The target is an exosome protein from a Candidatus Woesearchaeota archaeon, possibly a single domain of it. The site spans several strands and their neighbouring loops and helices, and it presents a mix of aromatic, aliphatic and charged side chains.

Target sequence: MKLAHAILITVFAKEEESLAAVKEGLVALLAFDNPENENIMIEQRIATGFNERRISIFSTKLSKERHTFQFIRRLIGLISKKDMARIRKELESRVDEECNFFLRFEKGPWNEGRKLVLTDSGECYHIRMSVAAFPAKREVALAVLRELL

The starting design is a 67-residue minibinder with three helices: MTEQDKEIIEKIKIYLLQLKGTPTDETVQKIFKRVKRQGGNDPNDEEAILNFVVDYLKDNGEKIEEQ

Here is the predicted structure of the unmutated complex.
Amino acid sequence: MKLAHAILITVFAKEEESLAAVKEGLVALLAFDNPENENIMIEQRIATGFNERRISIFSTKLSKERHTFQFIRRLIGLISKKDMARIRKELESRVDEECNFFLRFEKGPWNEGRKLVLTDSGECYHIRMSVAAFPAKREVALAVLRELL
Amino acid sequence: MTEQDKEIIEKIKIYLLQLKGTPTDETVQKIFKRVKRQGGNDPNDEEAILNFVVDYLKDNGEKIEEQ
């Protein structure tokens, strides 16, 4: 059974950062060594920050049941006990009225040492999980997450 | 509405325009609600704001009304 309908992961690379290193970090976060073999595409866009500098936007979407399940299982195993406790405590604020669940992990620790560190900063891997709640209500999504996490 | 809130809304609109979205009141408010729910009270963390704009535009079934 699907735990999530879709998972969107986004990360930015600033002008001074290695685009290759940031993209490799995104790929490493996915539970798949070669996303192309799974037909998982990484999209790139450009925006301009308010300091007039270029921001490269890398994003990918997981929507197949096998992909979302493997990603969730691996992610839960990587999150520290301390950060998991914080996520559980903050669960009400992390789930919106459309059953979306949001997580953010520091870019630096992941890119440099494959360590997941929960953050509130935009310097992050931004993850949105569309929780498979039946019926599709926020309180049902919260119940699913309380059992999963 | 605080001055920080007004600044966040302004930045949402600007990012929507850059990324070919349409900054209708409805779309801007949906993104703003996501930002506020996630504790986004710092208008100077522009990447956090951009994350929610990008995320909204990538939503399944989302339709941006043309001008």

Every structure and outcome here reflects a computed view of the interface, not a measurement. Edits are always to the binder, and each variant is compared with the parent sequence, the best design up to that point.

The variant p.Arg37Phe + p.Leu50Ile + p.Asp59Trp ranks worse than the starting design. On binder helix 2, Phe37 gives up arginine's salt bridge to target Glu97 and its hydrogen bonds to the target backbone. On helix 3, Ile50 loses touch with target Ile55, and Trp59 trades a salt bridge to target Arg128 for broader packing. Any of these changes could be responsible.

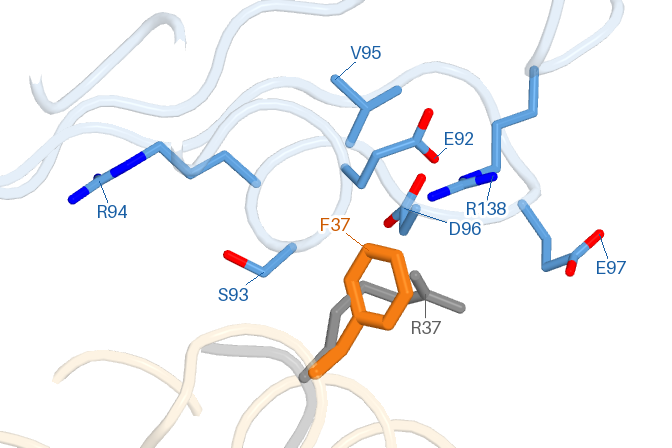
Binder edit p.Arg37Phe, with the old side chain in gray, the new one in orange, and target residues including Asp96 and Glu97 in blue. Here and below, any dashes link polar atoms that lie close in one sampled model; the discussion ignores those that don't recur across predictions.

With p.Arg34Lys + p.Arg37His + p.Asp59Glu, predicted affinity is about unchanged, and the parent sequence stays. Lys34 on binder helix 2 keeps the salt bridges to target Asp96 and Glu98, and binder Glu59 still pairs with target Arg128, as expected when charge is conserved. Binder His37 only grazes the target, which suggests that the polar contacts of Arg37 matter less than they appear to.

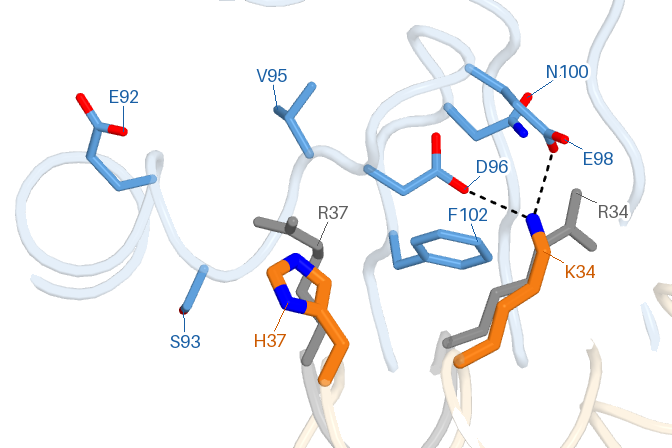
The edits p.Arg37His + p.Arg34Lys, with target Ser93, Asp96 and Glu98.

The combination p.Ile14Val + p.Glu46Arg + p.Glu47Ser is inferior by the score. Binder Val14 on helix 1 and Arg46 on helix 3 both still rest against target Phe50. Binder Ser47 replaces a like-charge encounter with target Glu123 by a hydrogen bond, which looks helpful, while binder Gln18 loses its packing on target Thr48. The contacts offer no clear reason for the decline.

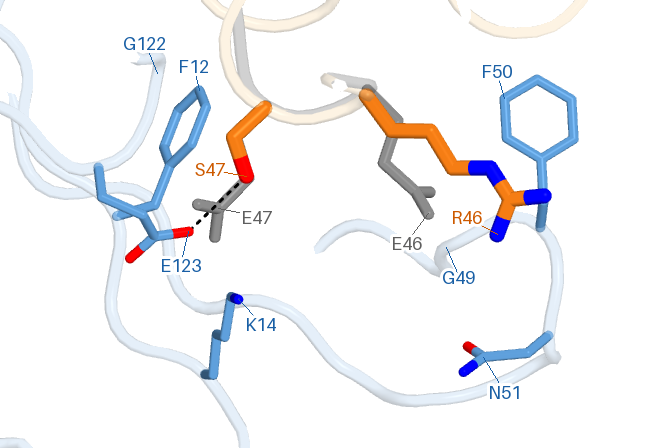
The edits p.Glu47Ser + p.Glu46Arg, with target Phe12, Phe50 and Glu123.

For p.Glu46Lys alone, predicted affinity decreases sharply. The lysine lies against target Phe50 as the glutamate did, but binder Gln18 loses both its hydrogen bond and its packing with target Thr48. Together with the arginine variant, this suggests that positive charge is unwelcome at the start of helix 3, although the local contacts do not show why.

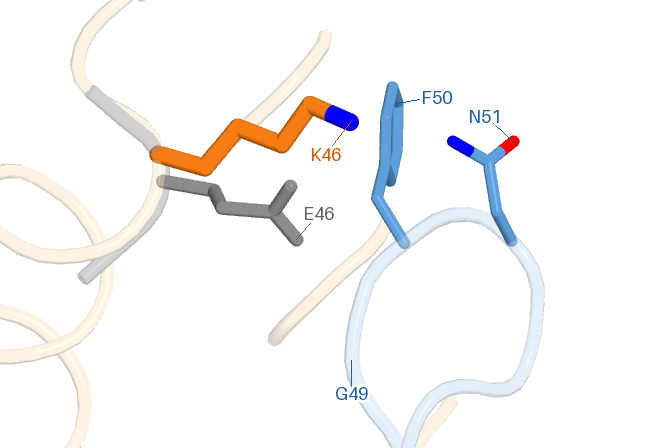
The edit p.Glu46Lys beside target Gly49, Phe50 and Asn51.

The pair p.Tyr15Trp + p.Asn51Arg ranks far worse. In the parent sequence, Tyr15 on helix 1 touches target Phe50, and Asn51 on helix 3 sits against target Phe12 and His126. The variant cannot be placed reliably on the target, so there are no new contacts to read. Both replacements are larger, making crowding at either position a plausible cause.

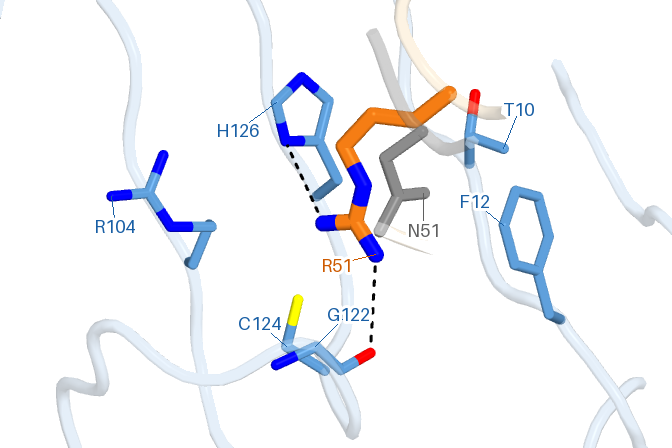
The edit p.Asn51Arg, with target Phe12, Arg104 and His126.

With p.Lys58Leu, predicted affinity increases, and this variant becomes the parent sequence. On binder helix 3, Lys58 touched target Leu8 and formed a salt bridge with target Glu43; leucine keeps only the Leu8 contact. A nonpolar partner for that leucine may be worth more than an ion pair that competes with water. The interface also shifts: binder Lys30 pairs with target Glu98 and binder Ile64 meets target Arg45, while helix 1 loses contacts with target Phe50 and Thr48.

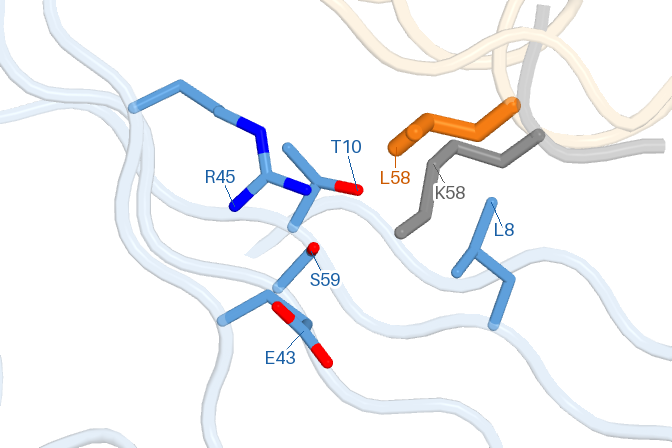
The edit p.Lys58Leu, with target Leu8, Glu43 and Arg45.

The variant p.Lys30Ile + p.Arg37His + p.Glu66Pro ranks about level with the parent sequence and is not adopted. Binder positions 30, 37 and 66 lose their salt bridges to target Glu98, Glu97 and Arg54, respectively, while binder Asn51 gains a hydrogen bond to the backbone of target Gly122. These ion pairs, on helix 2 and the C-terminal tail, seem to contribute little on balance.

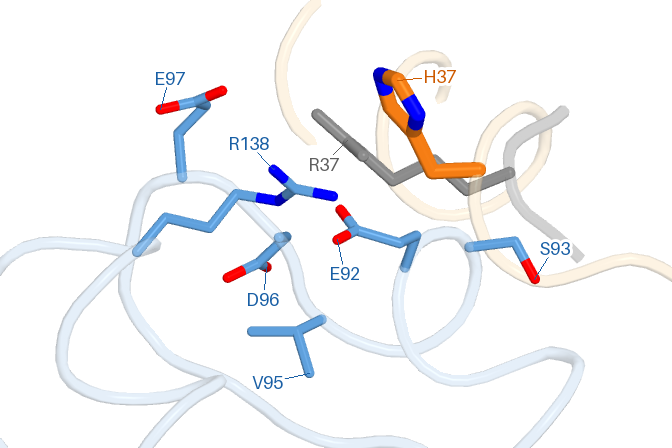
The edit p.Arg37His, with target Ser93, Glu97 and Arg138.

By the score, p.Arg37Asn + p.Ala48Glu + p.Asp55Glu is greatly inferior. Binder Asn37 retains almost no contact, and Glu48 on helix 3 gains a salt bridge to target Arg104. Further along that helix, Glu55 hydrogen-bonds to target His126 but lacks aspartate's salt bridge to target Arg128. Since position 37 has shed contacts before without evident cost, the lost Arg128 pairing is a likelier cause, though the edit at 48 cannot be excluded.

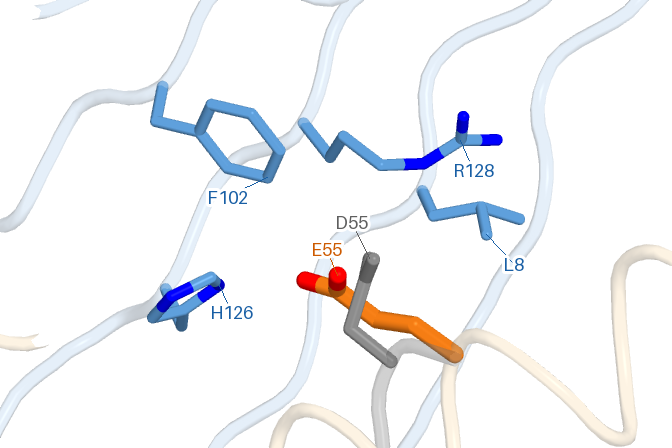
The edit p.Asp55Glu among target Leu8, Phe102, His126 and Arg128.

The pair p.Asn51Ile + p.Glu66Phe ranks better, and both edits are carried forward. Binder Ile51 gives up a hydrogen bond to target Arg104 and nestles against target Thr10, Phe12 and His126, where a branched nonpolar side chain plausibly suits the rings. In the binder's tail, Phe66 exchanges a salt bridge to target Arg54 for packing along target Arg45, Ile46 and Ala47. Either edit could supply the gain.

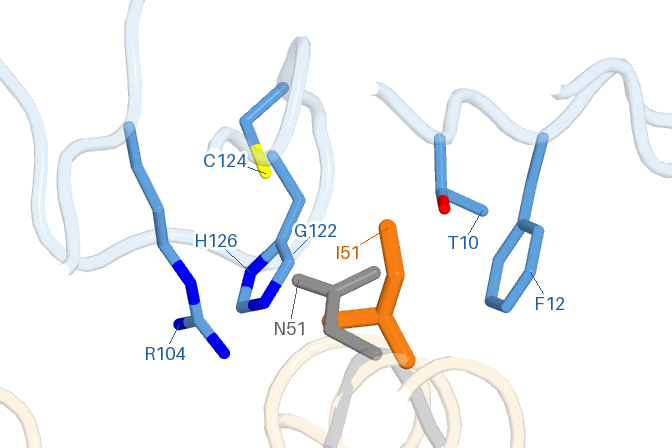
The edit p.Asn51Ile, with target Thr10, Phe12 and His126.

The edit p.Gln67Asn leaves predicted affinity much as it was and is not kept. The binder's terminal glutamine only brushes target Ile46 and Thr48, and the shorter amide only brushes Thr48, so there is little interaction to alter.

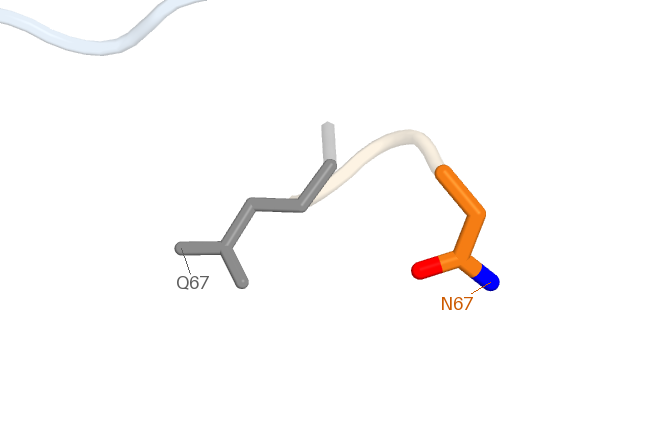
The edit p.Gln67Asn, with no target residue near enough to be drawn.

The variant p.Gln38Val + p.Glu47Asp + p.Phe52Met is superior by the score and becomes the parent sequence. Val38 on binder helix 2 keeps the contact with target Phe102 and adds one with target Arg104. On helix 3, Asp47 stays against target Phe12 and Gly122 and gains a salt bridge to target Lys14, while Met52 retains target Phe102 and His126 but leaves Arg104. The shorter acid may place its charge better, but its share of the gain is not isolated.

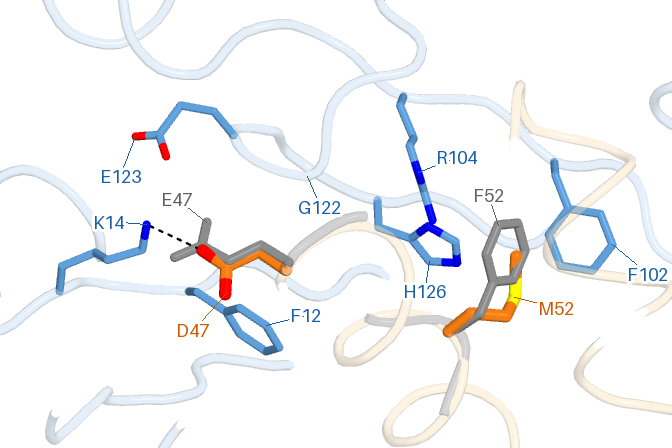
The edits p.Glu47Asp + p.Phe52Met, with target Phe12, Lys14, Phe102 and His126.

With p.Ala48Leu + p.Ile51His, predicted affinity decreases. Binder Leu48 leans on target Arg104, where alanine made a hydrogen bond through its backbone. Binder His51 keeps isoleucine's neighbours, adds target Val11 and Gly122, and hydrogen-bonds to target Thr10. More contacts need not mean a better fit: burying a polar ring at 51, or adding bulk at 48, may cost more than it returns.

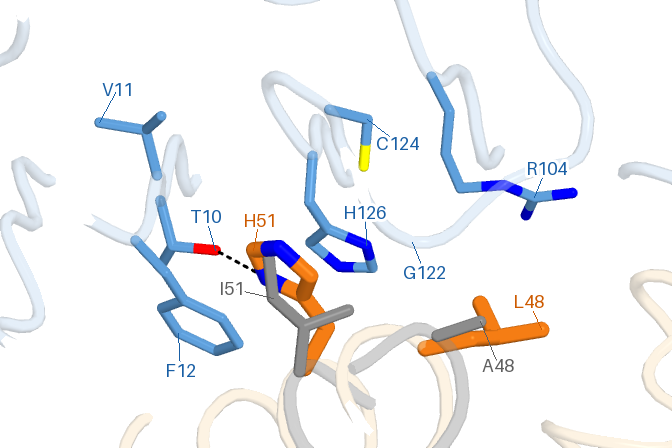
The edits p.Ile51His + p.Ala48Leu, with target Thr10, Phe12, Arg104 and His126.

The pair p.Gln18Lys + p.Glu46Asp is comparable by the score, so the parent sequence stands. Binder Lys18 reaches target Phe50 from a position that had no stable contact, while binder Asp46 lets go of that ring. The changes may cancel, or both may be minor. Unlike the earlier edits at 46, this one preserves the negative charge.

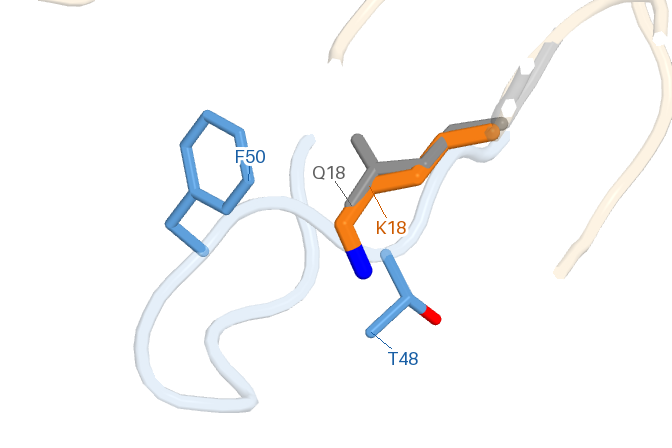
The edit p.Gln18Lys near target Thr48 and Phe50.

For p.Leu50Met + p.Asn60Lys + p.Phe66Asn, predicted affinity increases, and all three edits are kept. On binder helix 3, the longer, flexible Met50 reaches target Ile55 as well as Phe12, and Lys60 forms a salt bridge with target Glu98 as binder Lys30 loses its own. Binder Asn66 replaces aromatic packing with a hydrogen bond to the backbone of target Ile46. The credit cannot be divided, but the tail apparently does not need phenylalanine.

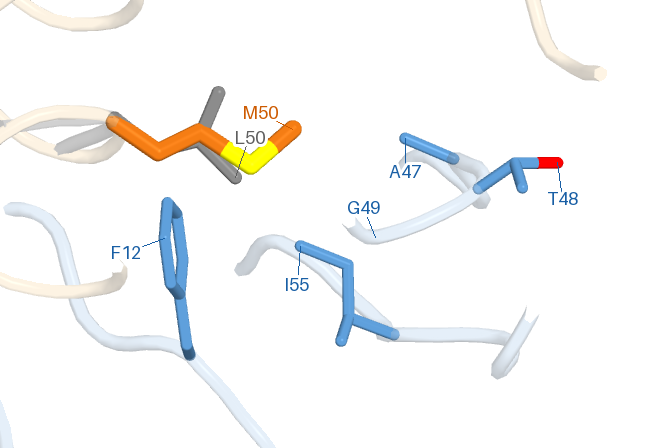
The edit p.Leu50Met, with target Phe12, Ala47 and Ile55.

The combination p.Asp47Met + p.Ile51Asp + p.Asp59Trp ranks worse. Binder Met47 and Trp59 add packing but forfeit salt bridges to target Lys14 and Arg128, respectively. Binder Asp51 gains one with target Arg104, yet it loses target Thr10 and puts a charge against target Phe12. A reasonable inference is that charged and nonpolar groups are now less well matched to their surroundings.

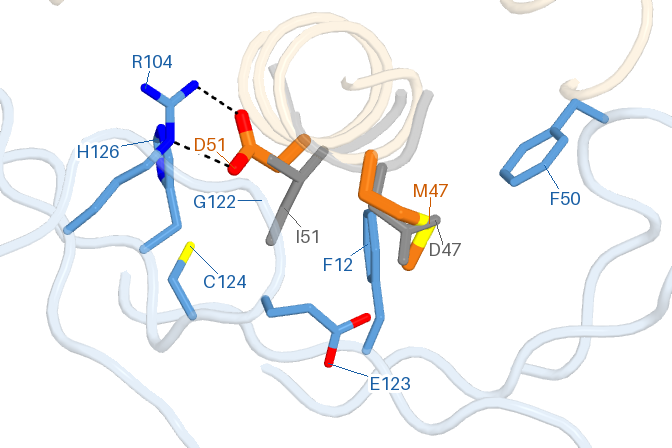
The edits p.Ile51Asp + p.Asp47Met, with target Phe12, Phe50, Arg104 and His126.

On its own, p.Asp55Tyr is far inferior by the score. Binder Asp55 lies against target His126 and forms a salt bridge with target Arg128; with tyrosine there, no dependable arrangement of the complex emerges. Glutamate at this position also lost the bridge in a much poorer variant, so both the charge and the short reach of aspartate probably matter.

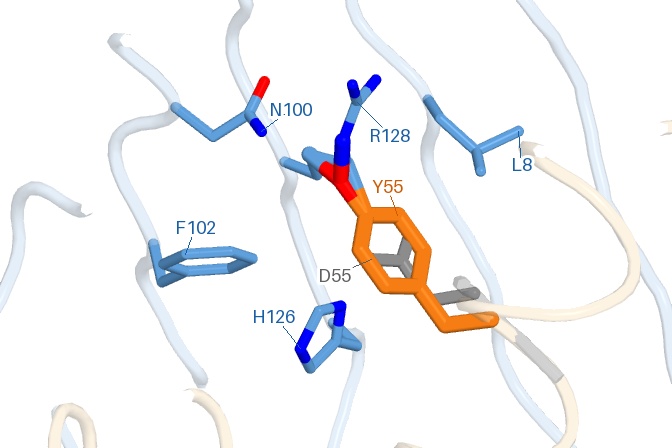
The edit p.Asp55Tyr, with target Leu8, His126 and Arg128.

The best design overall carries p.Gln38Val + p.Glu47Asp + p.Leu50Met + p.Asn51Ile + p.Phe52Met + p.Lys58Leu + p.Asn60Lys + p.Glu66Asn. It ranks far better than the start, and its interface is predicted with confidence.

Final sequence: MTEQDKEIIEKIKIYLLQLKGTPTDETVQKIFKRVKRVGGNDPNDEDAIMIMVVDYLLDKGEKIENQ

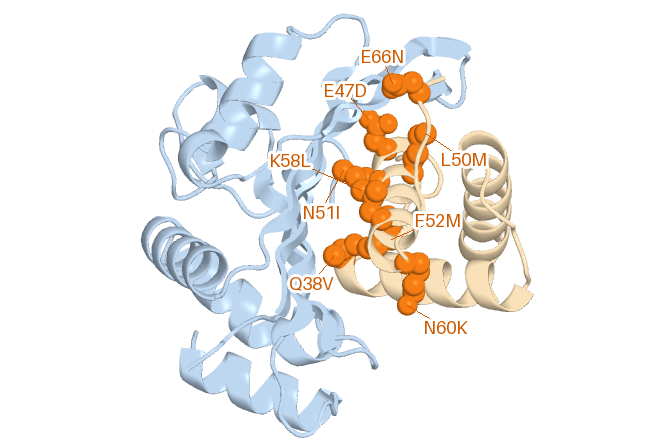
The whole final complex, with the target in pale blue, the binder in pale orange, and the side chains that differ from the start as orange spheres.

Against this target, the predictions favor a binder whose helix 3 lays nonpolar side chains across the strands. Binder Met50, Ile51 and Val54 gather around target Phe12, binder Leu58 meets target Leu8, and binder Met52 joins Val38 from helix 2 on target Phe102. Of these, only Leu58 is supported by a single-edit comparison.

Around that patch, the predictions favor well-placed acids, most clearly binder Asp55 facing target Arg128. Combined edits give weaker support to an acid at binder position 59 for the same arginine, and to binder Asp47 for target Lys14. The binder's Arg34, Arg37 and Lys60 complement the target's acidic loop from Asp96 to Glu98, although position 37 tolerates change, as does the tail.

The changes to avoid, by these predictions, are a larger side chain at binder position 55 and a positive charge at 46. Charged or bulky polar residues at 51, enlargement of binder Ala48 and tryptophan at 59 also deserve caution: each appears only in variants that rank worse, though always alongside other edits.